# Tuning a nanobody against a calponin-homology domain

The target is the calponin-homology (CH) domain of nuclear anchorage protein 1 from Caenorhabditis elegans.

Target sequence: KAQKNTFTRWINFHLEEHSSSGRIEDLFEDIRDGVLLCHLIEVLTGEALAVHKGRVSKRVHHIANLTTALTVLRRRGLELINNNAADIADGNPRIVLGLIWQIILHFQ

Starting nanobody, numbered sequentially along the chain: QLQLVESGGGLVQAGGSLRLSCTASGSTSLMGWFRQGPGKEREFVAVIRWSSGRTYYVDSVKGRFTISRDNAKNTLYLQMNSLKSEDTAVYYCAAQSAESKNEMYWGKGTRVTVSS

Predicted structure:
């Protein structure tokens, strides 16, 4: 929980720069649809990402967003080991925290 | 699974120093330190990228704590100087496996008590 709060503050600090993004309130739940992660990556890289924000949020859309995010992060050289969209969509705390740790280290 | 064993905690007076160690049972991509003070949530302290040695610290410890590694011993260190009573905490080694989805793993912790 403690590093959850620290990571959340770091993410929200950057999301403040995104013109149309929301904020993380519960990291392990709010990251699951991939929208905020894509927005974070847009801020950190300056790239535009295709994000599915439909009113009916389905797992296929969550997987698409997360796959888009992971693809960009890998292209940018992050050391992601066998990460897949499904684990993040499931909100796995060990995997989510590990991903955020990699992002912070790479872009800070 | 990745196992982490910390050592080096103890009682020290304010202004003093301690060095913490953490040995990992397998390959890691990141290793670092978190701490949990009395009545507080666990918080990030410092991290090192295992391949490059690149480091990052929380602001409150910059200039006082140094994270380092020994690749041959698969061991992470935290040199803590100029210790303050607010540094009193259980310090946890944390690591990401280089082999399994960047999952975060934790050690059992080592207690550091800074007395005034």

Every structure and binding effect described here is a computational prediction, not a measurement.

## Step 1: G32R, A95R, M104Y

Is binding better after G32R, A95R and M104Y, or not?

Prediction: It's worse, so the starting design remains the template, the best design so far. Binder M104 lies against target L97, G98 and W101, while binder G32 and A95 only graze W101. Three larger side chains may crowd this patch, though the variant has no reliable pose to show it.

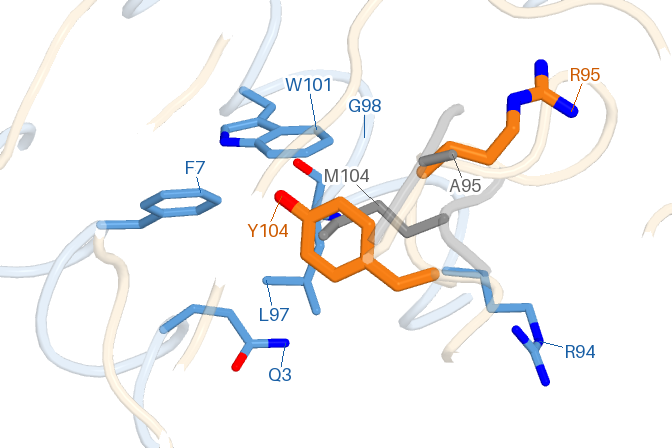
M104Y and A95R overlaid on the template's pose near target L97, G98 and W101, with old side chains gray, new ones orange and target residues blue. Here and below, any dashes link polar atoms that lie close in one sampled model; the description keeps to bonds found in a majority of the models.

## Step 2: V47L, R49L

Do V47L and R49L weaken or strengthen binding?

Prediction: They weaken it greatly. Binder V47 touches target W101, and binder R49 forms a salt bridge with target E79 and a hydrogen bond with Q102. Leucine can make neither polar link, but either replacement could be responsible, and the variant's placement is uncertain.

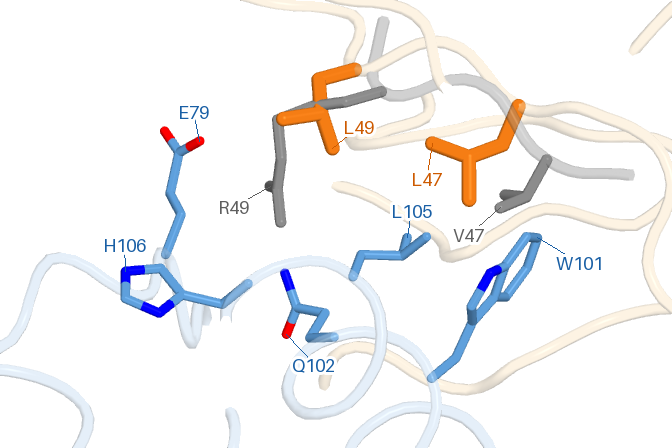
R49L and V47L near target E79, W101 and Q102.

## Step 3: Q96L, M104P

Do Q96L and M104P make the binder less effective?

Prediction: Yes, less effective. Binder Q96 hydrogen-bonds to target G98 and Q102, and the backbone of binder M104 pairs with target R94. Leucine lacks a polar tip and proline a backbone NH, which may explain why no convincing pose emerges.

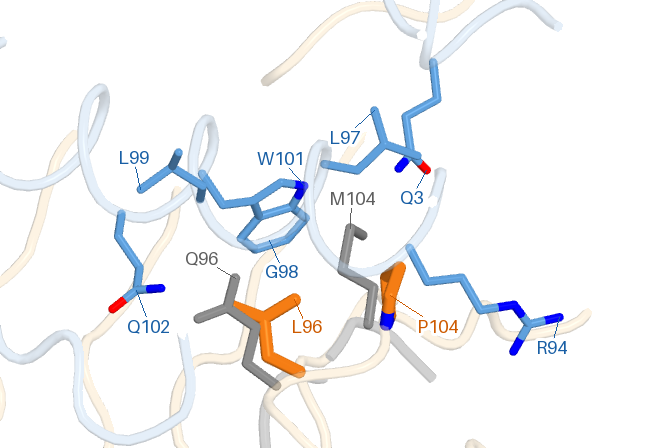
Q96L and M104P near target R94, G98 and Q102.

## Step 4: S29H, L30I, N102A

Does the S29H, L30I, N102A variant gain or lose affinity?

Prediction: It gains affinity and becomes the template. Binder H29 reaches target I81, where serine offered little, and binder I30 keeps leucine's contacts. Binder A102 trades asparagine's hydrogen bonds for a backbone bond with target N82. The gain, which no single replacement can claim, comes despite binder R49 losing its salt bridge.

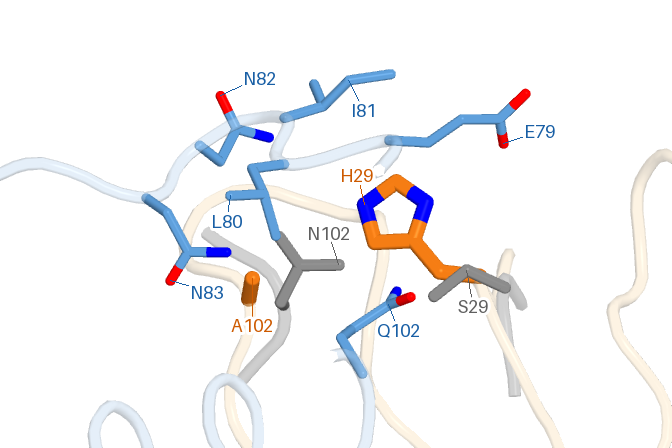
N102A and S29H beside the target loop from E79 to N83.

## Step 5: H29Y, V47I

Is binding enhanced by H29Y and V47I?

Prediction: No, it is sharply diminished. Binder H29 rests on target I81, and binder V47 on target W101 and L105. Both replacements add bulk, perhaps too much, but the variant cannot be placed reliably.

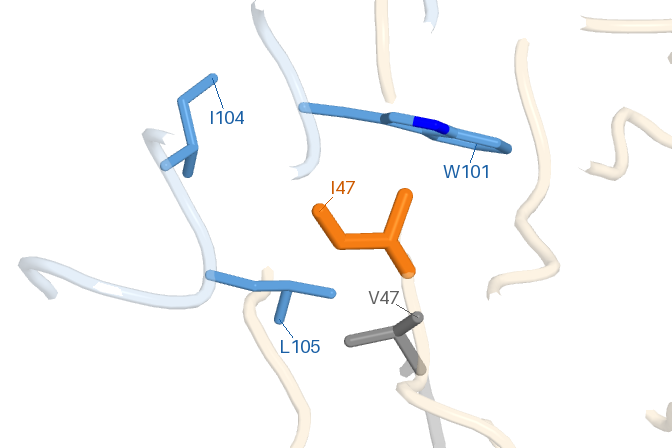
V47I near target W101, I104 and L105.

## Step 6: I30Q, R49S, E99N

Are I30Q, R49S and E99N an upgrade?

Prediction: No, a major downgrade. Binder I30 covers target W101, Q102 and L105, binder R49 hydrogen-bonds to Q102, and binder E99 only brushes target N82. No dependable pose results; plausibly, polar glutamine suits the greasy patch poorly and serine is too short to replace arginine.

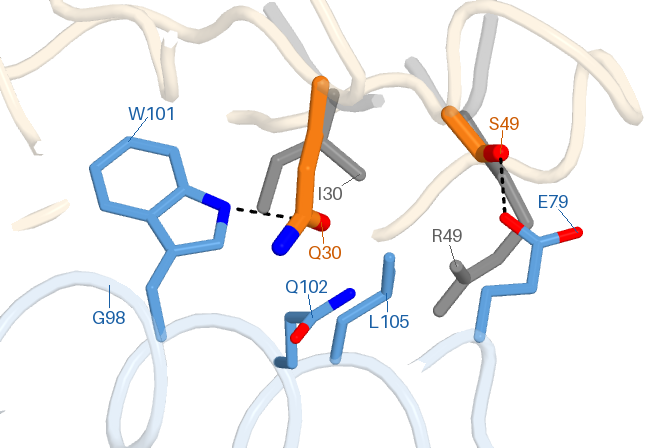
I30Q and R49S near target W101, Q102 and L105.

## Step 7: Q96I, S100Q

Is binding better after Q96I and S100Q, or not?

Prediction: Better, yes, and both replacements join the template. Binder I96 gives up glutamine's hydrogen bonds but stays against target G98 and Q102 and adds W101. Binder Q100 loses a backbone bond to target N82, and binder R49 its bond to target Q102. Hydrophobic packing on the helix is the likelier benefit, although it is not tested alone.

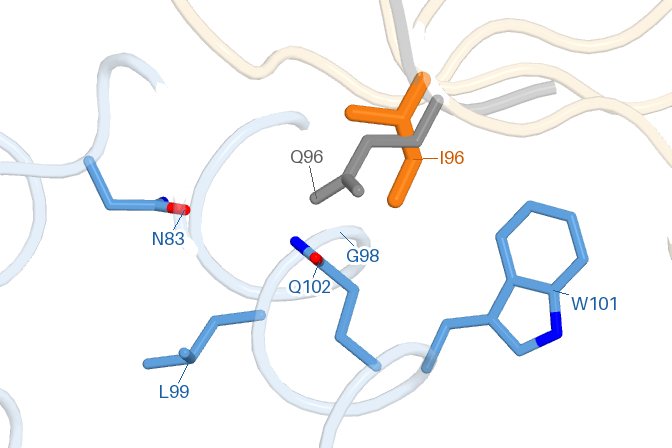
Q96I near target G98, W101 and Q102.

## Step 8: K101A, A102N, E103G

Do K101A, A102N and E103G weaken or strengthen binding?

Prediction: They weaken it severely. Binder K101's salt bridge to target D87 disappears, as does most of binder E103's contact with target R94 and I95. The restored binder N102 bonds to target I81 and Q102, but that apparently cannot compensate.

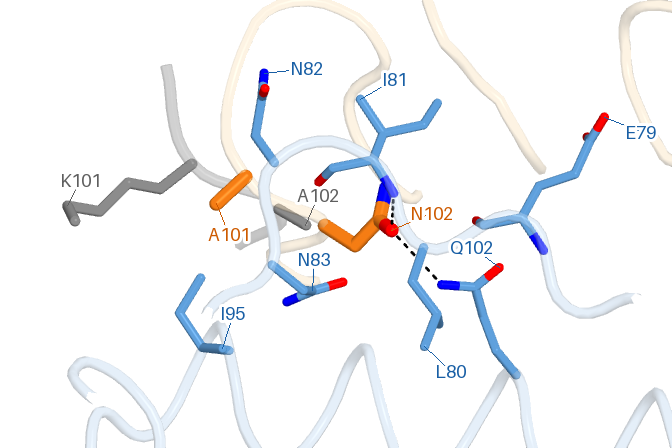
A102N and K101A near target I81, N82 and I95.

## Step 9: H29T, A102G

Do H29T and A102G make the binder less effective?

Prediction: Yes, less effective. Binder position 29 only skims target I81 before and after. Binder G102 loses alanine's packing and backbone bond with target N82, and binder M104 slips off target G98. Glycine's flexibility may loosen the loop.

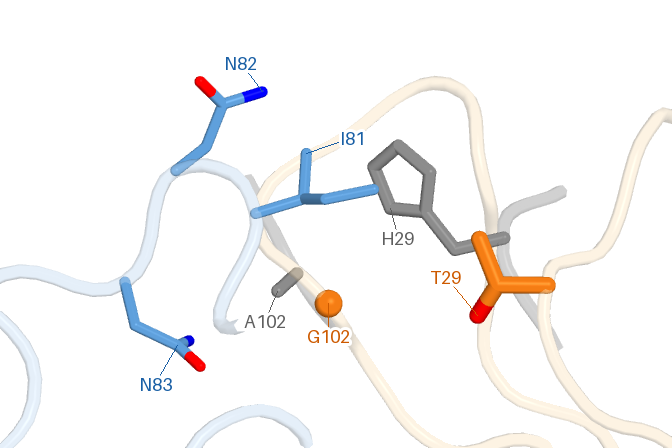
A102G and H29T near target I81, N82 and N83.

## Step 10: H29I, K101G, A102G

Does the H29I, K101G, A102G variant gain or lose affinity?

Prediction: It loses a great deal. Binder I29 meets target I81 and binder R49 regains its salt bridge, but the links to target D87 and N82 vanish. Two adjacent glycines probably leave the loop too mobile, despite a new backbone bond to target N83.

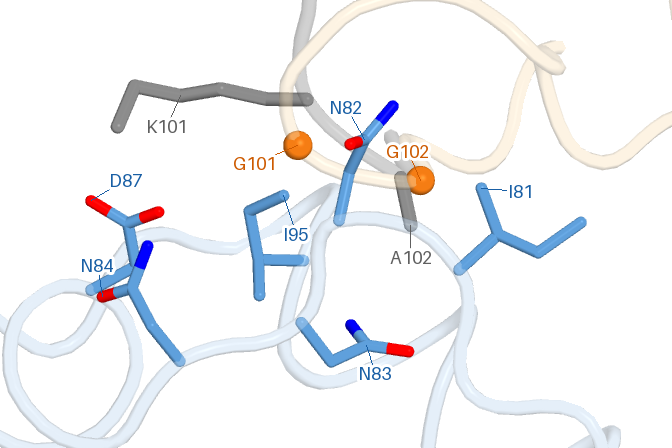
A102G and K101G near target N82, D87 and I95.

## Step 11: A94V, I96P, E99Y

Is binding enhanced by A94V, I96P and E99Y?

Prediction: No, it is greatly diminished. Binder A94 and I96 both press on target W101, while binder E99's backbone bonds to target N82. Valine may crowd the tryptophan and proline may distort the loop, but there is no trustworthy pose to check.

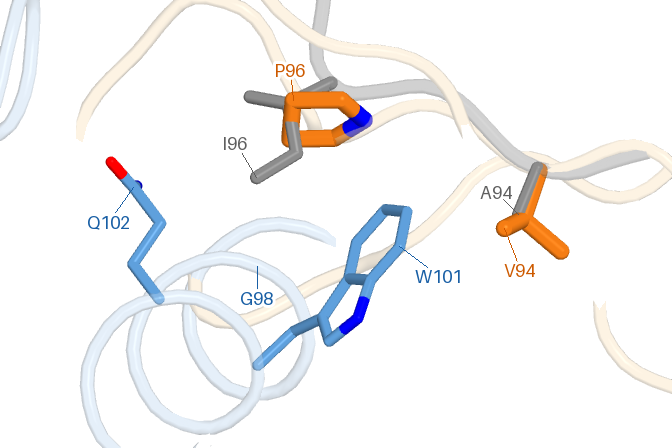
I96P and A94V overlaid on the template's pose near target G98, W101 and Q102.

## Step 12: I30A, K101A, A102G

Are I30A, K101A and A102G an upgrade?

Prediction: No, a steep downgrade. The three trimmed residues lose, respectively, packing against target W101 and Q102, the salt bridge to D87 and the backbone bond to N82. Binder F34, F44 and M104 also shed contacts, suggesting a wider loosening.

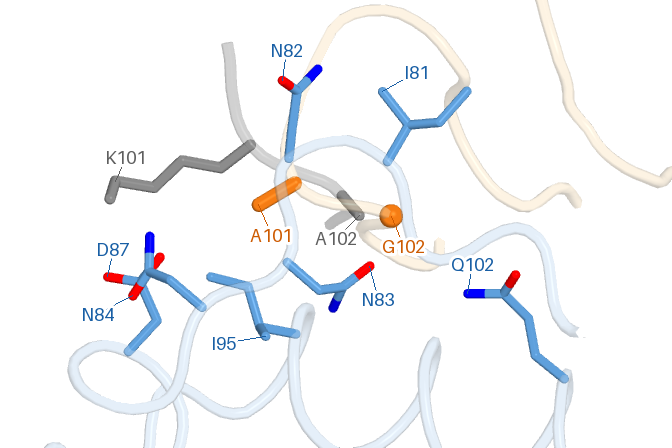
K101A and A102G near target N82, D87 and I95.

## Step 13: A98H, Q100L, Y105T

Is binding better after A98H, Q100L and Y105T, or not?

Prediction: It's much worse. Binder H98 gains contact with target I81, and binder L100 stays marginal. Binder T105, however, loses tyrosine's hold on target R94. An aromatic ring offers arginine a broad surface, so its removal is a reasonable suspect.

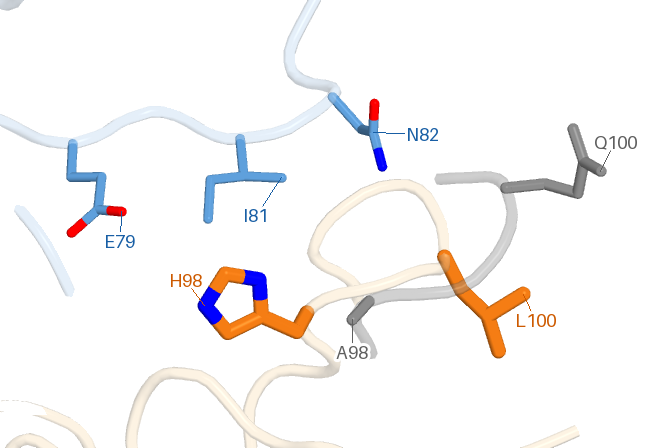
A98H and Q100L near target E79, I81 and N82.

## Step 14: I96L, A102G

Do I96L and A102G weaken or strengthen binding?

Prediction: They weaken it greatly. Binder L96 touches the same residues as isoleucine, but binder G102 again releases target N82, and binder I30 loses target Q102. The drop exceeds that in step 9, hinting that isoleucine's shape matters, though the contacts do not settle why.

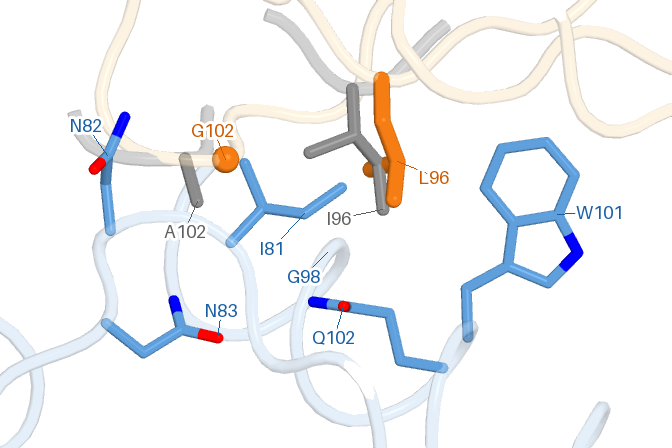
A102G and I96L near target N82, G98 and W101.

## Step 15: H29V, A102G

Do H29V and A102G make the binder less effective?

Prediction: Yes, less effective. Binder V29 picks up target E79. Yet, as in every A102G variant, the backbone bond from position 102 to target N82 goes, and binder M104 leaves target G98.

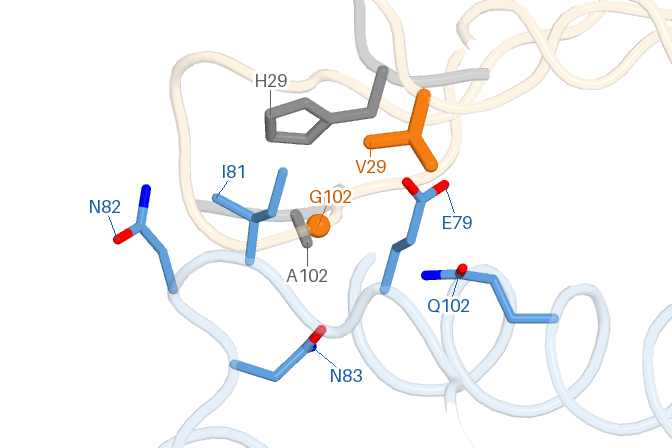
A102G and H29V near target E79, I81 and N82.

## Step 16: E103D, Y105E

Does the E103D, Y105E variant gain or lose affinity?

Prediction: It loses heavily. Binder E103 and Y105 both lean on target R94, with E103 also reaching I95. Acids might seem natural partners for arginine, but the variant finds no clear pose, suggesting that reach and packing matter more than added charge.

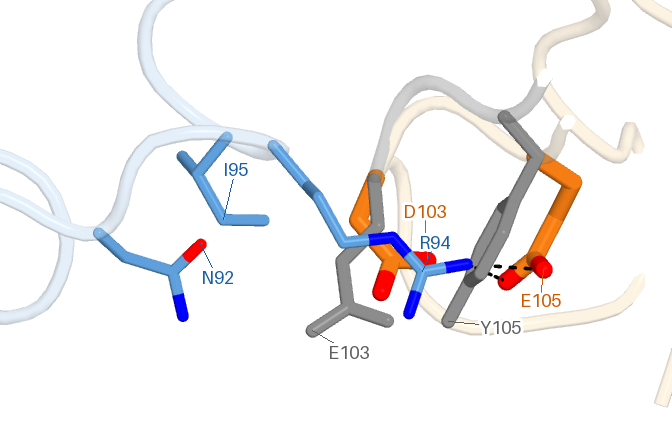
E103D and Y105E near target N92, R94 and I95.

## Step 17: I96Q, E99Q, K101S

Is binding enhanced by I96Q, E99Q and K101S?

Prediction: No, it is strongly diminished. Binder Q96 recovers its hydrogen bonds but loses target W101, and binder Q99 keeps the backbone bond to target N82. Short, neutral S101 on the binder cannot form the salt bridge to target D87. Both losses probably contribute.

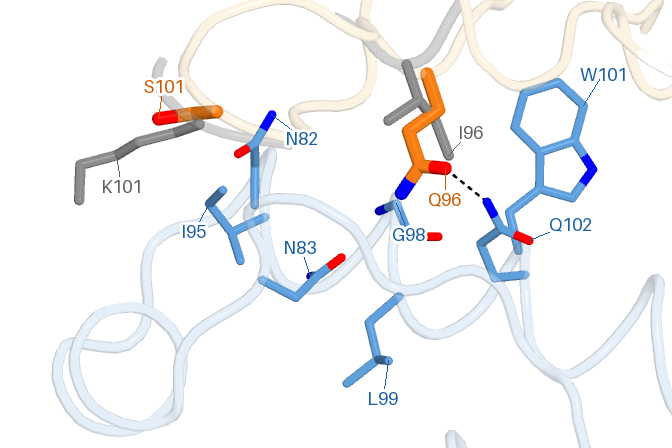
I96Q and K101S near target I95, G98 and W101.

## What this target wants

The best design comes from step 7. It carries S29H, L30I, Q96I, S100Q and N102A, and is predicted to bind far better than the start.

Final sequence: QLQLVESGGGLVQAGGSLRLSCTASGSTHIMGWFRQGPGKEREFVAVIRWSSGRTYYVDSVKGRFTISRDNAKNTLYLQMNSLKSEDTAVYYCAAISAEQKAEMYWGKGTRVTVSS

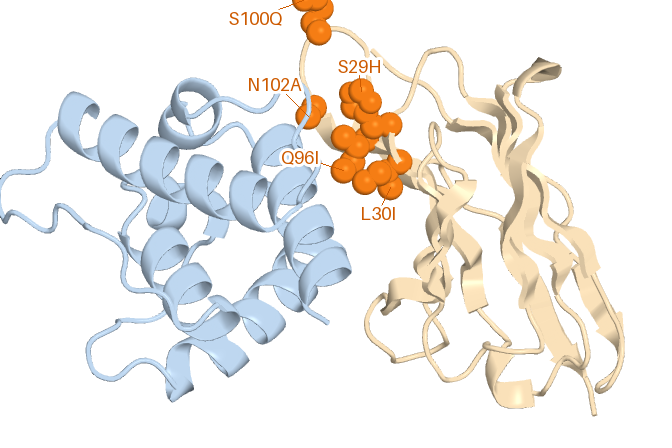
The final complex, with the target pale blue, the binder pale orange and side chains that differ from the start as orange spheres.

The predictions favor hydrophobic cover around target W101, supplied by binder I30, F34, V47, A94, I96 and M104. They also favor binder lysine 101 opposite target D87, alanine 102 with its backbone bonded to target N82, and the long glutamate 103 and aromatic tyrosine 105 against target R94.

Since replacements always come in groups, single-position lessons remain inferences. Still, the predictions disfavor extra bulk at binder positions 47 and 94, proline at 96 or 104, glycine at 101 to 103, and removing the charge at 101 or the ring at 105. New contacts with target E79 or I81 do not appear to repay losses at these core positions.